The binder covers a mostly greasy patch of the target, DUF6917 domain-containing protein, built from strands and the loops beside them, with charged residues around it. One binder helix lies across this patch, and the binder's first strand runs along a target strand and pairs with it backbone to backbone. Both the structures and the outcomes below are computed, not measured: every effect reported rests on how a structure prediction model scored the interface. Whether any of these designs really binds is unknown.

Target sequence: MAKSRDPHVEGKVNRAHYSSKTELSARLFAVLDLTEEDRGLNLIPQLSRAVRRGDVLELICTDEEGAGPGSNVDRAAYIGFAEVSEAGLLLSGDTVTVREEEIGTITGFDETHLPNHLNVVIRSMRLATGREMELTLDELITFSGICTDPDRGIGF

Starting binder sequence: SKSEFRSLMKQAMKELEEALKEEDKEDFKSKIIMVLRSLVSKLRRNGFKVKRLYFRIKASPKKDGGKKNVLELRAGNKDSKEDVVEHFEDKDEQ

Predicted structure:
């Protein structure tokens, strides 16, 4: 359990320390069609969560501009349940893509339902459910770090 | 057959209705995930090419202070023009 130095403790995220990570994906096995205006998600202050192959993610979209690690999120549209394809790291700020289209960025995590599944909260300009996105089973949801140089991977 | 598809959907909806009786939110979500994964597996084992599976749950306030649950489970294969829909509305607060 290695923690970052003072920048993480102060709640200010330094994404450069985490931006060099392998892209990972999760396979959608159920699509949800629900929107809530008062969900009350409590996003953990940590920037990242390690995941293993087979872990279940609940993907949730919000359009709240203030959403981020440590915040509370009320406006939520549910995307679906996905199974992680390979072990890796999910990081706040990761770009979330399906069908090669960006649907938003990870803005935080809710751990209320662990160990059953991890709530991954995605900030998007538009609140849309998985049904409204017309997602189908077995689609891959990909999570990639801040992409600045494709030859060097994520981050640098 | 289509009647097999509908039968499996009805069975899954019944299991989802039973999950509503869970008082622990973790148990409730766990059962939902299990039912949905099992349904997909059962449909595919029976030869259906399931491409669409949508699940919706909504709780609405009742006038007398309780909550009313509405469940919708919708599924279809790639070649079907229309989905099979199962709907449950919690009417019995008695």
């Amino acid at each position: 359990m290695a923690k970052s130095r003072d920048p993480h403790v102060e709640g200010k995220v330094n994404r450069a320390h985490y931006s060099s990570k392998t892209e990972l994906s999760a396979r959608l096995f159920a699509v949800l069609d629900l929107t809530e205006e008062d969900r009350g998600l409590n996003l953990i202050p940590q920037l990242s969560r390690a995941v293993r192959r087979g872990d279940v993610l609940e993907l949730i979209c919000t359009d709240e501009e203030g959403a981020g690690p440590g915040s509370n999120v009320d406006r939520a549209a549910y995307i679906g349940f996905a199974e992680v394809s390979e072990a890796g790291l999910l990081l706040s700020g990761d770009t979330v893509t399906v069908r090669e289209e960006e649907i938003g960025t990870i803005t935080g995590f809710d751990e209320t339902h662990l160990p059953n599944h991890l709530n991954v909260v995605i900030r998007s300009m538009r609140l849309a459910t998985g049904r409204e996105m017309e997602l189908t089973l077995d689609e891959l949801i990909t999570f990639s770090g801040i992409c600045t140089d494709p030859d060097r991977g994520i981050g640098f | 057959s289509k009647s097999e598809f509908r039968s499996l959907m009805k069975q899954a909806m019944k299991e989802l209705e039973e999950a509503l009786k869970e008082e622990d939110k973790e148990d409730f979500k766990s059962k939902i995930i299990m039912v949905l994964r099992s349904l997909v597996s059962k449909l595919r084992r029976n030869g259906f090419k399931v491409k669409r599976l949508y699940f919706r749950i909504k709780a609405s306030p009742k006038k007398d202070g309780g909550k009313k649950n509405v469940l919708e489970l919708r599924a279809g294969n790639k070649d079907s023009k229309e989905d099979v829909v199962e709907h449950f509305e919690d009417k019995d607060e008695q």

In the starting model, binder Ile33 and Leu36 sat on the helix against target Phe81, with target Phe29 and Ala30 close by. Around them, binder Lys29, Arg37 and Arg44 formed salt bridges with target Glu58, Glu83 and Asp138. On the strand, binder Leu53 and Phe55 paired with target Val31, and Tyr54 packed on target Val31 and Arg131. That design was the first reference, and each step below was compared with the reference of its moment.

### Step 1: arginine 56 to lysine

Binder Arg56 sat on the first strand and packed on target Asp33. The substitution kept the positive charge on a slimmer side chain. Arginine 56 to lysine was predicted to improve binding, by a plain margin, and it became the new reference. Lys56 touched Asp33 only lightly, so the contacts don't show why it came out ahead. Both residues do offer Asp33 a positive charge.

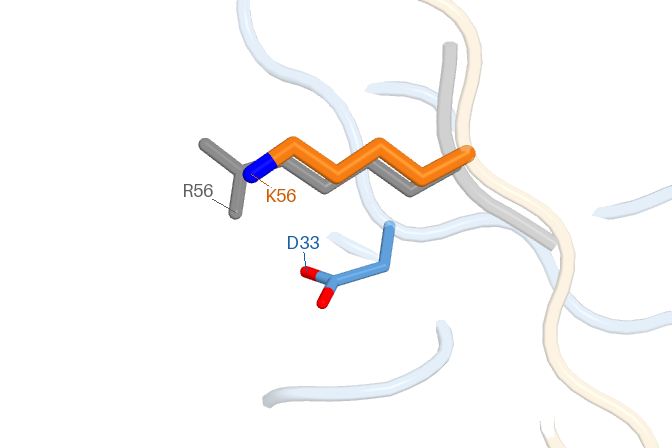
Arginine 56 to lysine beside target Asp33, with the old side chain in gray, the new one in orange and the target residue in blue. Each close-up shows one of several predicted models, with close polar atoms joined by dashes; the text follows the consensus of the predictions, so the two can differ.

### Step 2: glutamate 26 to alanine

Binder Glu26, near the start of the interface helix, made slight contact with target Thr112 and His113. The substitution removed its charge and most of its side chain. With it made, the binder was predicted to bind the target better, and alanine was carried forward. Ala26 kept only a faint touch on His113. Little contact was there to lose, and the contacts don't explain the gain.

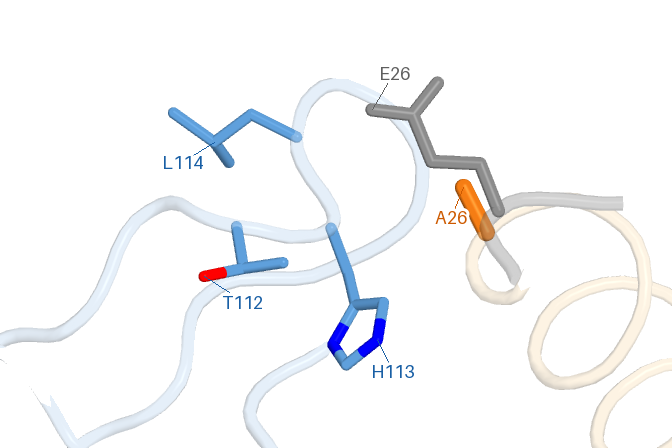
Glutamate 26 to alanine, with target Thr112, His113 and Leu114.

### Step 3: arginine 74 to tyrosine

Binder Arg74, on the second strand, packed on target Arg131 even though both carry a positive charge. Tyrosine swapped that charge for an aromatic ring. Following the substitution, predicted binding was greatly reduced, and the reference stayed as it was. The model couldn't place the tyrosine variant with confidence, so there are no dependable contacts to read and the cause remains open.

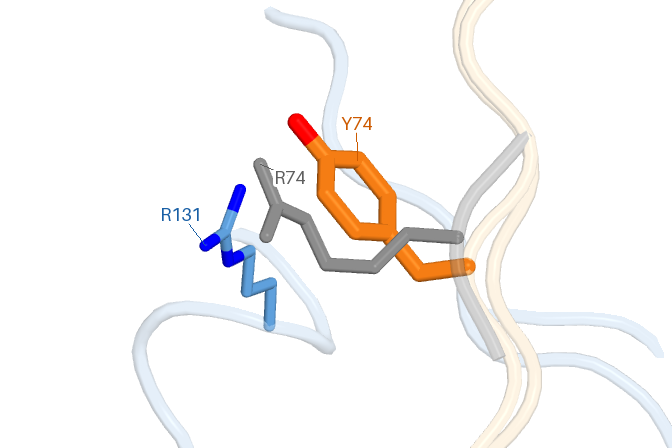
Arginine 74 to tyrosine, with target Arg131.

### Step 4: arginine 74 to lysine

This was a gentler substitution at the same place, keeping the charge but not arginine's flat end group. The starting contact was again the packing on target Arg131. In the event of this change, predicted affinity decreased, though less severely than with tyrosine, and arginine stayed. Lys74 held no steady contact with the target. Positive charge alone was evidently not enough here, and the lost packing on Arg131 may be part of the reason.

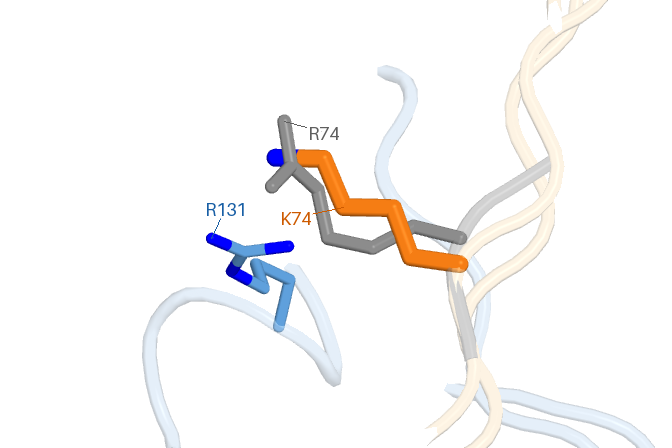
Arginine 74 to lysine, with target Arg131.

### Step 5: arginine 44 to proline

Binder Arg44, further along the interface helix, formed a salt bridge with target Asp138 and also lay near target Arg27, a like charge. Arginine 44 to proline was predicted to impair binding badly, and it was dropped. The model gave no trustworthy placement for the variant. Proline disrupts helices and can't replace the charge facing Asp138, so either effect, or both, could be to blame.

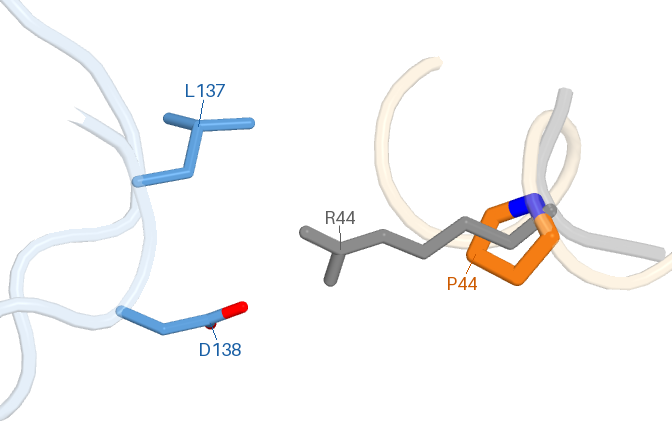
Arginine 44 to proline, laid onto the earlier design's pose, with target Leu137 and Asp138.

### Step 6: tyrosine 54 to glutamate

Binder Tyr54, on the first strand, packed on target Val31 and Arg131, and its side chain hydrogen-bonded to the backbone of target Leu135. Glutamate brought a negative charge close to Arg131. With this substitution, the binder was predicted to bind much worse, so tyrosine stayed. Glu54 did form a salt bridge with Arg131 and still packed on both residues, but the hydrogen bond to Leu135 was gone, as was binder Arg74's packing on Arg131. Probably the new salt bridge didn't make up for losing the large aromatic side chain.

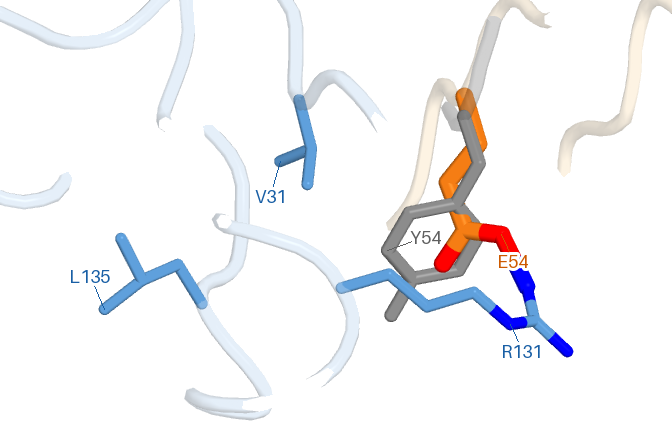
Tyrosine 54 to glutamate, with target Val31, Arg131 and Leu135.

### Step 7: lysine 29 to glutamine

Binder Lys29, on the helix, formed a salt bridge with target Glu58 and packed on target His113 and His117. Glutamine is polar too, but uncharged. Following the substitution, predicted binding was reduced, and the reference was unchanged. Gln29 still packed on both histidines, but the salt bridge to Glu58 was lost, which is the likeliest reason.

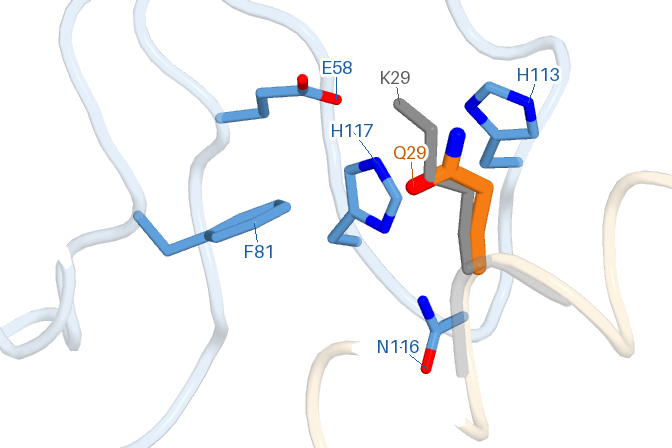
Lysine 29 to glutamine, with target Glu58, Phe81, His113, Asn116 and His117.

### Step 8: lysine 29 to glutamate

Here the charge at the same position was reversed, with the same contacts at stake: target Glu58, His113 and His117. In the event of this substitution, predicted affinity fell sharply, further than with glutamine, and lysine stayed. Glu29 hydrogen-bonded to both histidines but now sat near Glu58 with a matching negative charge. Repulsion there probably outweighed the new hydrogen bonds.

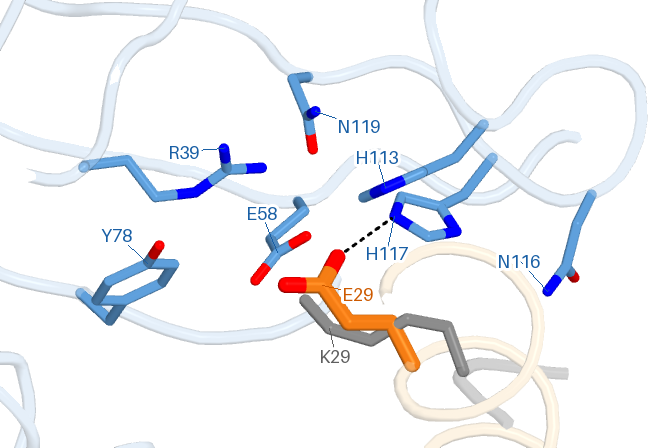
Lysine 29 to glutamate, with target Arg39, Glu58, Tyr78, His113, Asn116, His117 and Asn119.

### Step 9: valine 50 to serine

Binder Val50, in the loop just before the first strand, made light contact with target Leu137. Serine is smaller and polar. Valine 50 to serine was predicted to impair binding severely, and it was not kept. Ser50 touched Leu137 about as lightly as before, but Tyr54 lost its hydrogen bond to the backbone of Leu135 and Arg74 no longer packed on Arg131. A polar group may suit the spot beside Leu137 poorly, though so small a contact hardly accounts for so large a drop.

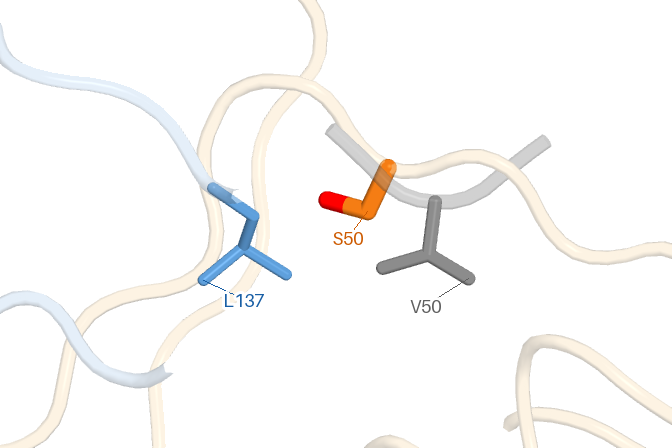
Valine 50 to serine, with target Leu137.

### Step 10: lysine 25 to histidine

Binder Lys25, near the start of the interface helix, only brushed target His113. With histidine there instead, the binder was predicted to bind about equally well, so the reference stayed put. His25 lightly touched target Arg39 as well as His113. Neither side chain had a firm contact, which fits the lack of change.

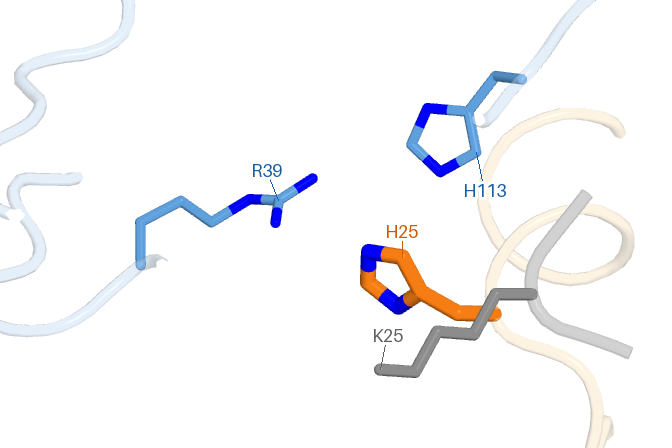
Lysine 25 to histidine, with target Arg39 and His113.

### Step 11: isoleucine 57 to methionine

Binder Ile57, on the first strand, made slight contact with target Leu34. Methionine is also greasy, but longer and more flexible. Following this substitution, predicted binding was enhanced, and methionine was carried forward. Met57 touched Leu34 no more firmly than isoleucine had, while the neighboring binder Lys58 now packed on it. That is a thin basis for an explanation, so the cause is uncertain.

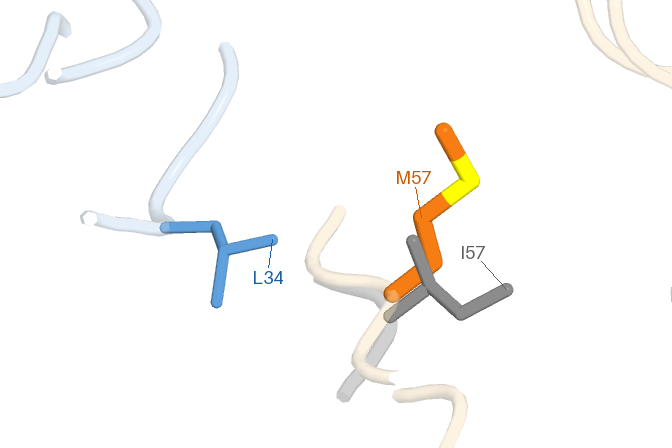
Isoleucine 57 to methionine, with target Leu34.

### Step 12: isoleucine 33 to methionine

Binder Ile33 sat mid-helix and packed on target Phe29, Phe81 and His117. This was the same exchange as in the previous step, but in the greasy center. In the event of it, predicted affinity increased, and this design became the reference. Met33 kept all three contacts and added target Val56 and Asn116. Its longer side chain probably covered more of the pocket. Nearby, binder Lys25 also gained a salt bridge with target Glu36.

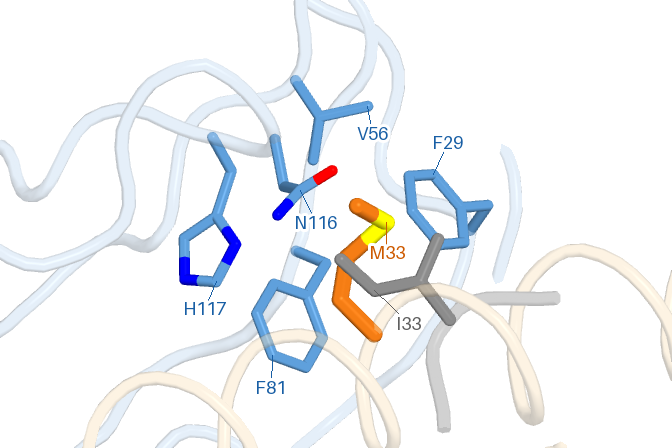
Isoleucine 33 to methionine, with target Phe29, Val56, Phe81, Asn116 and His117.

### Step 13: valine 40 to asparagine

Binder Val40, later on the helix, packed on target Leu137. Asparagine put a polar side chain there. Valine 40 to asparagine was predicted to make no real difference to binding, and valine was kept. Asn40 lost the packing on Leu137, but its side chain hydrogen-bonded to the backbone of target Phe29. The gain and the loss may roughly have cancelled.

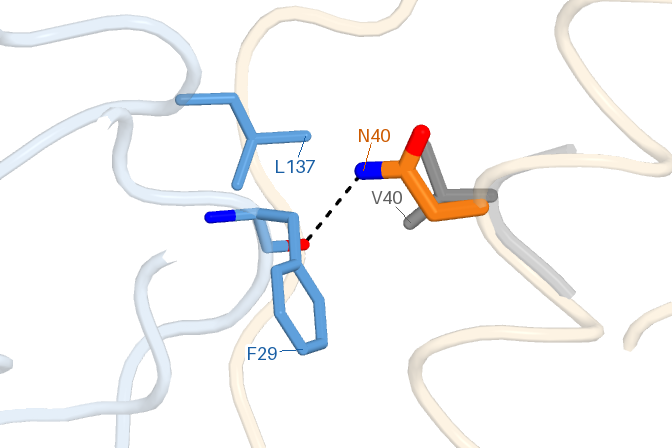
Valine 40 to asparagine, with target Phe29 and Leu137.

### Step 14: leucine 36 to valine

Binder Leu36, one helical turn after Met33's neighborhood begins, packed on target Ala30 and Phe81. Valine is greasy too, but shorter. With this substitution, the binder was predicted to bind worse, so leucine stayed. Val36 still packed on Ala30 but no longer on Phe81, probably because it was too small to fill the space. Met33 also lost its packing on His117, and Lys25 its salt bridge with Glu36.

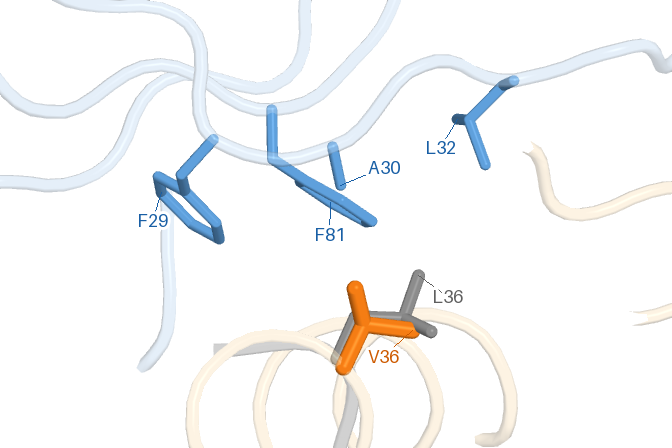
Leucine 36 to valine, with target Phe29, Ala30, Leu32 and Phe81.

### Step 15: lysine 56 to leucine

This returned to the strand position changed in the first step, where binder Lys56 now packed on target Asp33. Leucine is of moderate size but has no charge. Following the substitution, predicted binding was greatly reduced, and lysine stayed. Leu56 still packed on Asp33, so contact alone wasn't enough. The likely loss is the positive charge facing the aspartate.

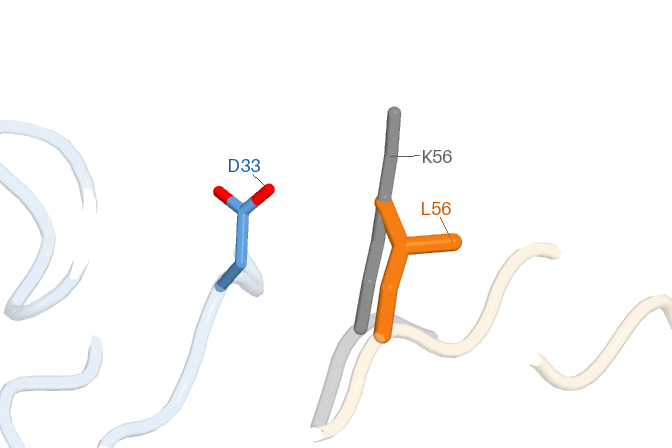
Lysine 56 to leucine, with target Asp33.

### Step 16: lysine 25 to arginine

Binder Lys25 now held its salt bridge with target Glu36, and arginine could keep that charge. In the event of this substitution, predicted affinity stayed about the same, and lysine was retained. Arg25 kept the salt bridge and packed on target Arg39, but that put two positive charges together, and binder Lys29 lost its hydrogen bond to target Tyr78. These changes may have offset one another.

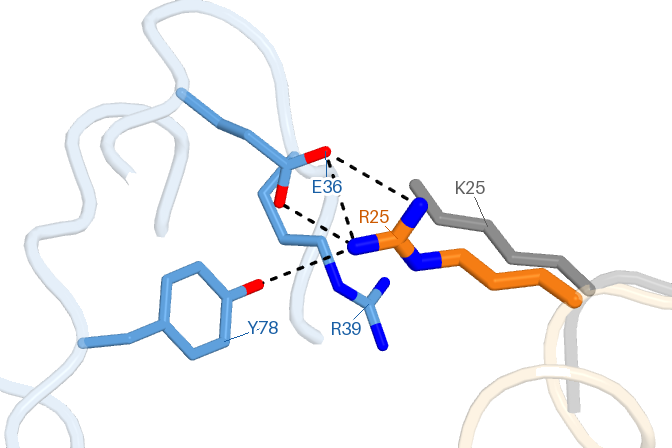
Lysine 25 to arginine, with target Glu36, Arg39 and Tyr78.

### Where it ended up

The best design overall was the reference from step 12, which carried lysine 56, alanine 26, methionine 57 and methionine 33. It was predicted to bind far better than the starting design.

Final binder sequence: SKSEFRSLMKQAMKELEEALKEEDKADFKSKIMMVLRSLVSKLRRNGFKVKRLYFKMKASPKKDGGKKNVLELRAGNKDSKEDVVEHFEDKDEQ

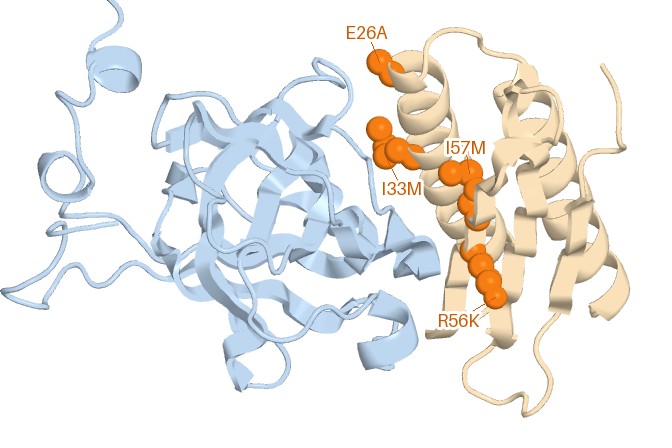
The whole final complex, with the target in pale blue, the binder in pale orange and the side chains that differ from the start as orange spheres.

### What this target wants from a binder

The predictions favor a greasy helix face over target Phe29, Ala30, Val56 and Phe81. Long, flexible methionine did best at binder position 33, and leucine beat the shorter valine at 36. Position 40 was more forgiving, taking valine or asparagine.

Around that core, they favor positive charge opposite the target's acids. Position 29 wants lysine facing Glu58, since neutral glutamine was worse and glutamate worse still. Position 56 wants a positive residue near Asp33, with lysine ahead of arginine. Arg44 faces Asp138, but only proline was tried there, so the advice is simply to avoid proline. Position 25 tolerated every substitution tried.

On the strand side, keep Tyr54 against Val31 and Arg131, and don't trade it for an acid. Keep Arg74 too, although its place beside Arg131 is harder to explain, and keep valine rather than serine at 50. Alanine at 26 and methionine at 57 were also favored, for reasons the contacts leave unclear.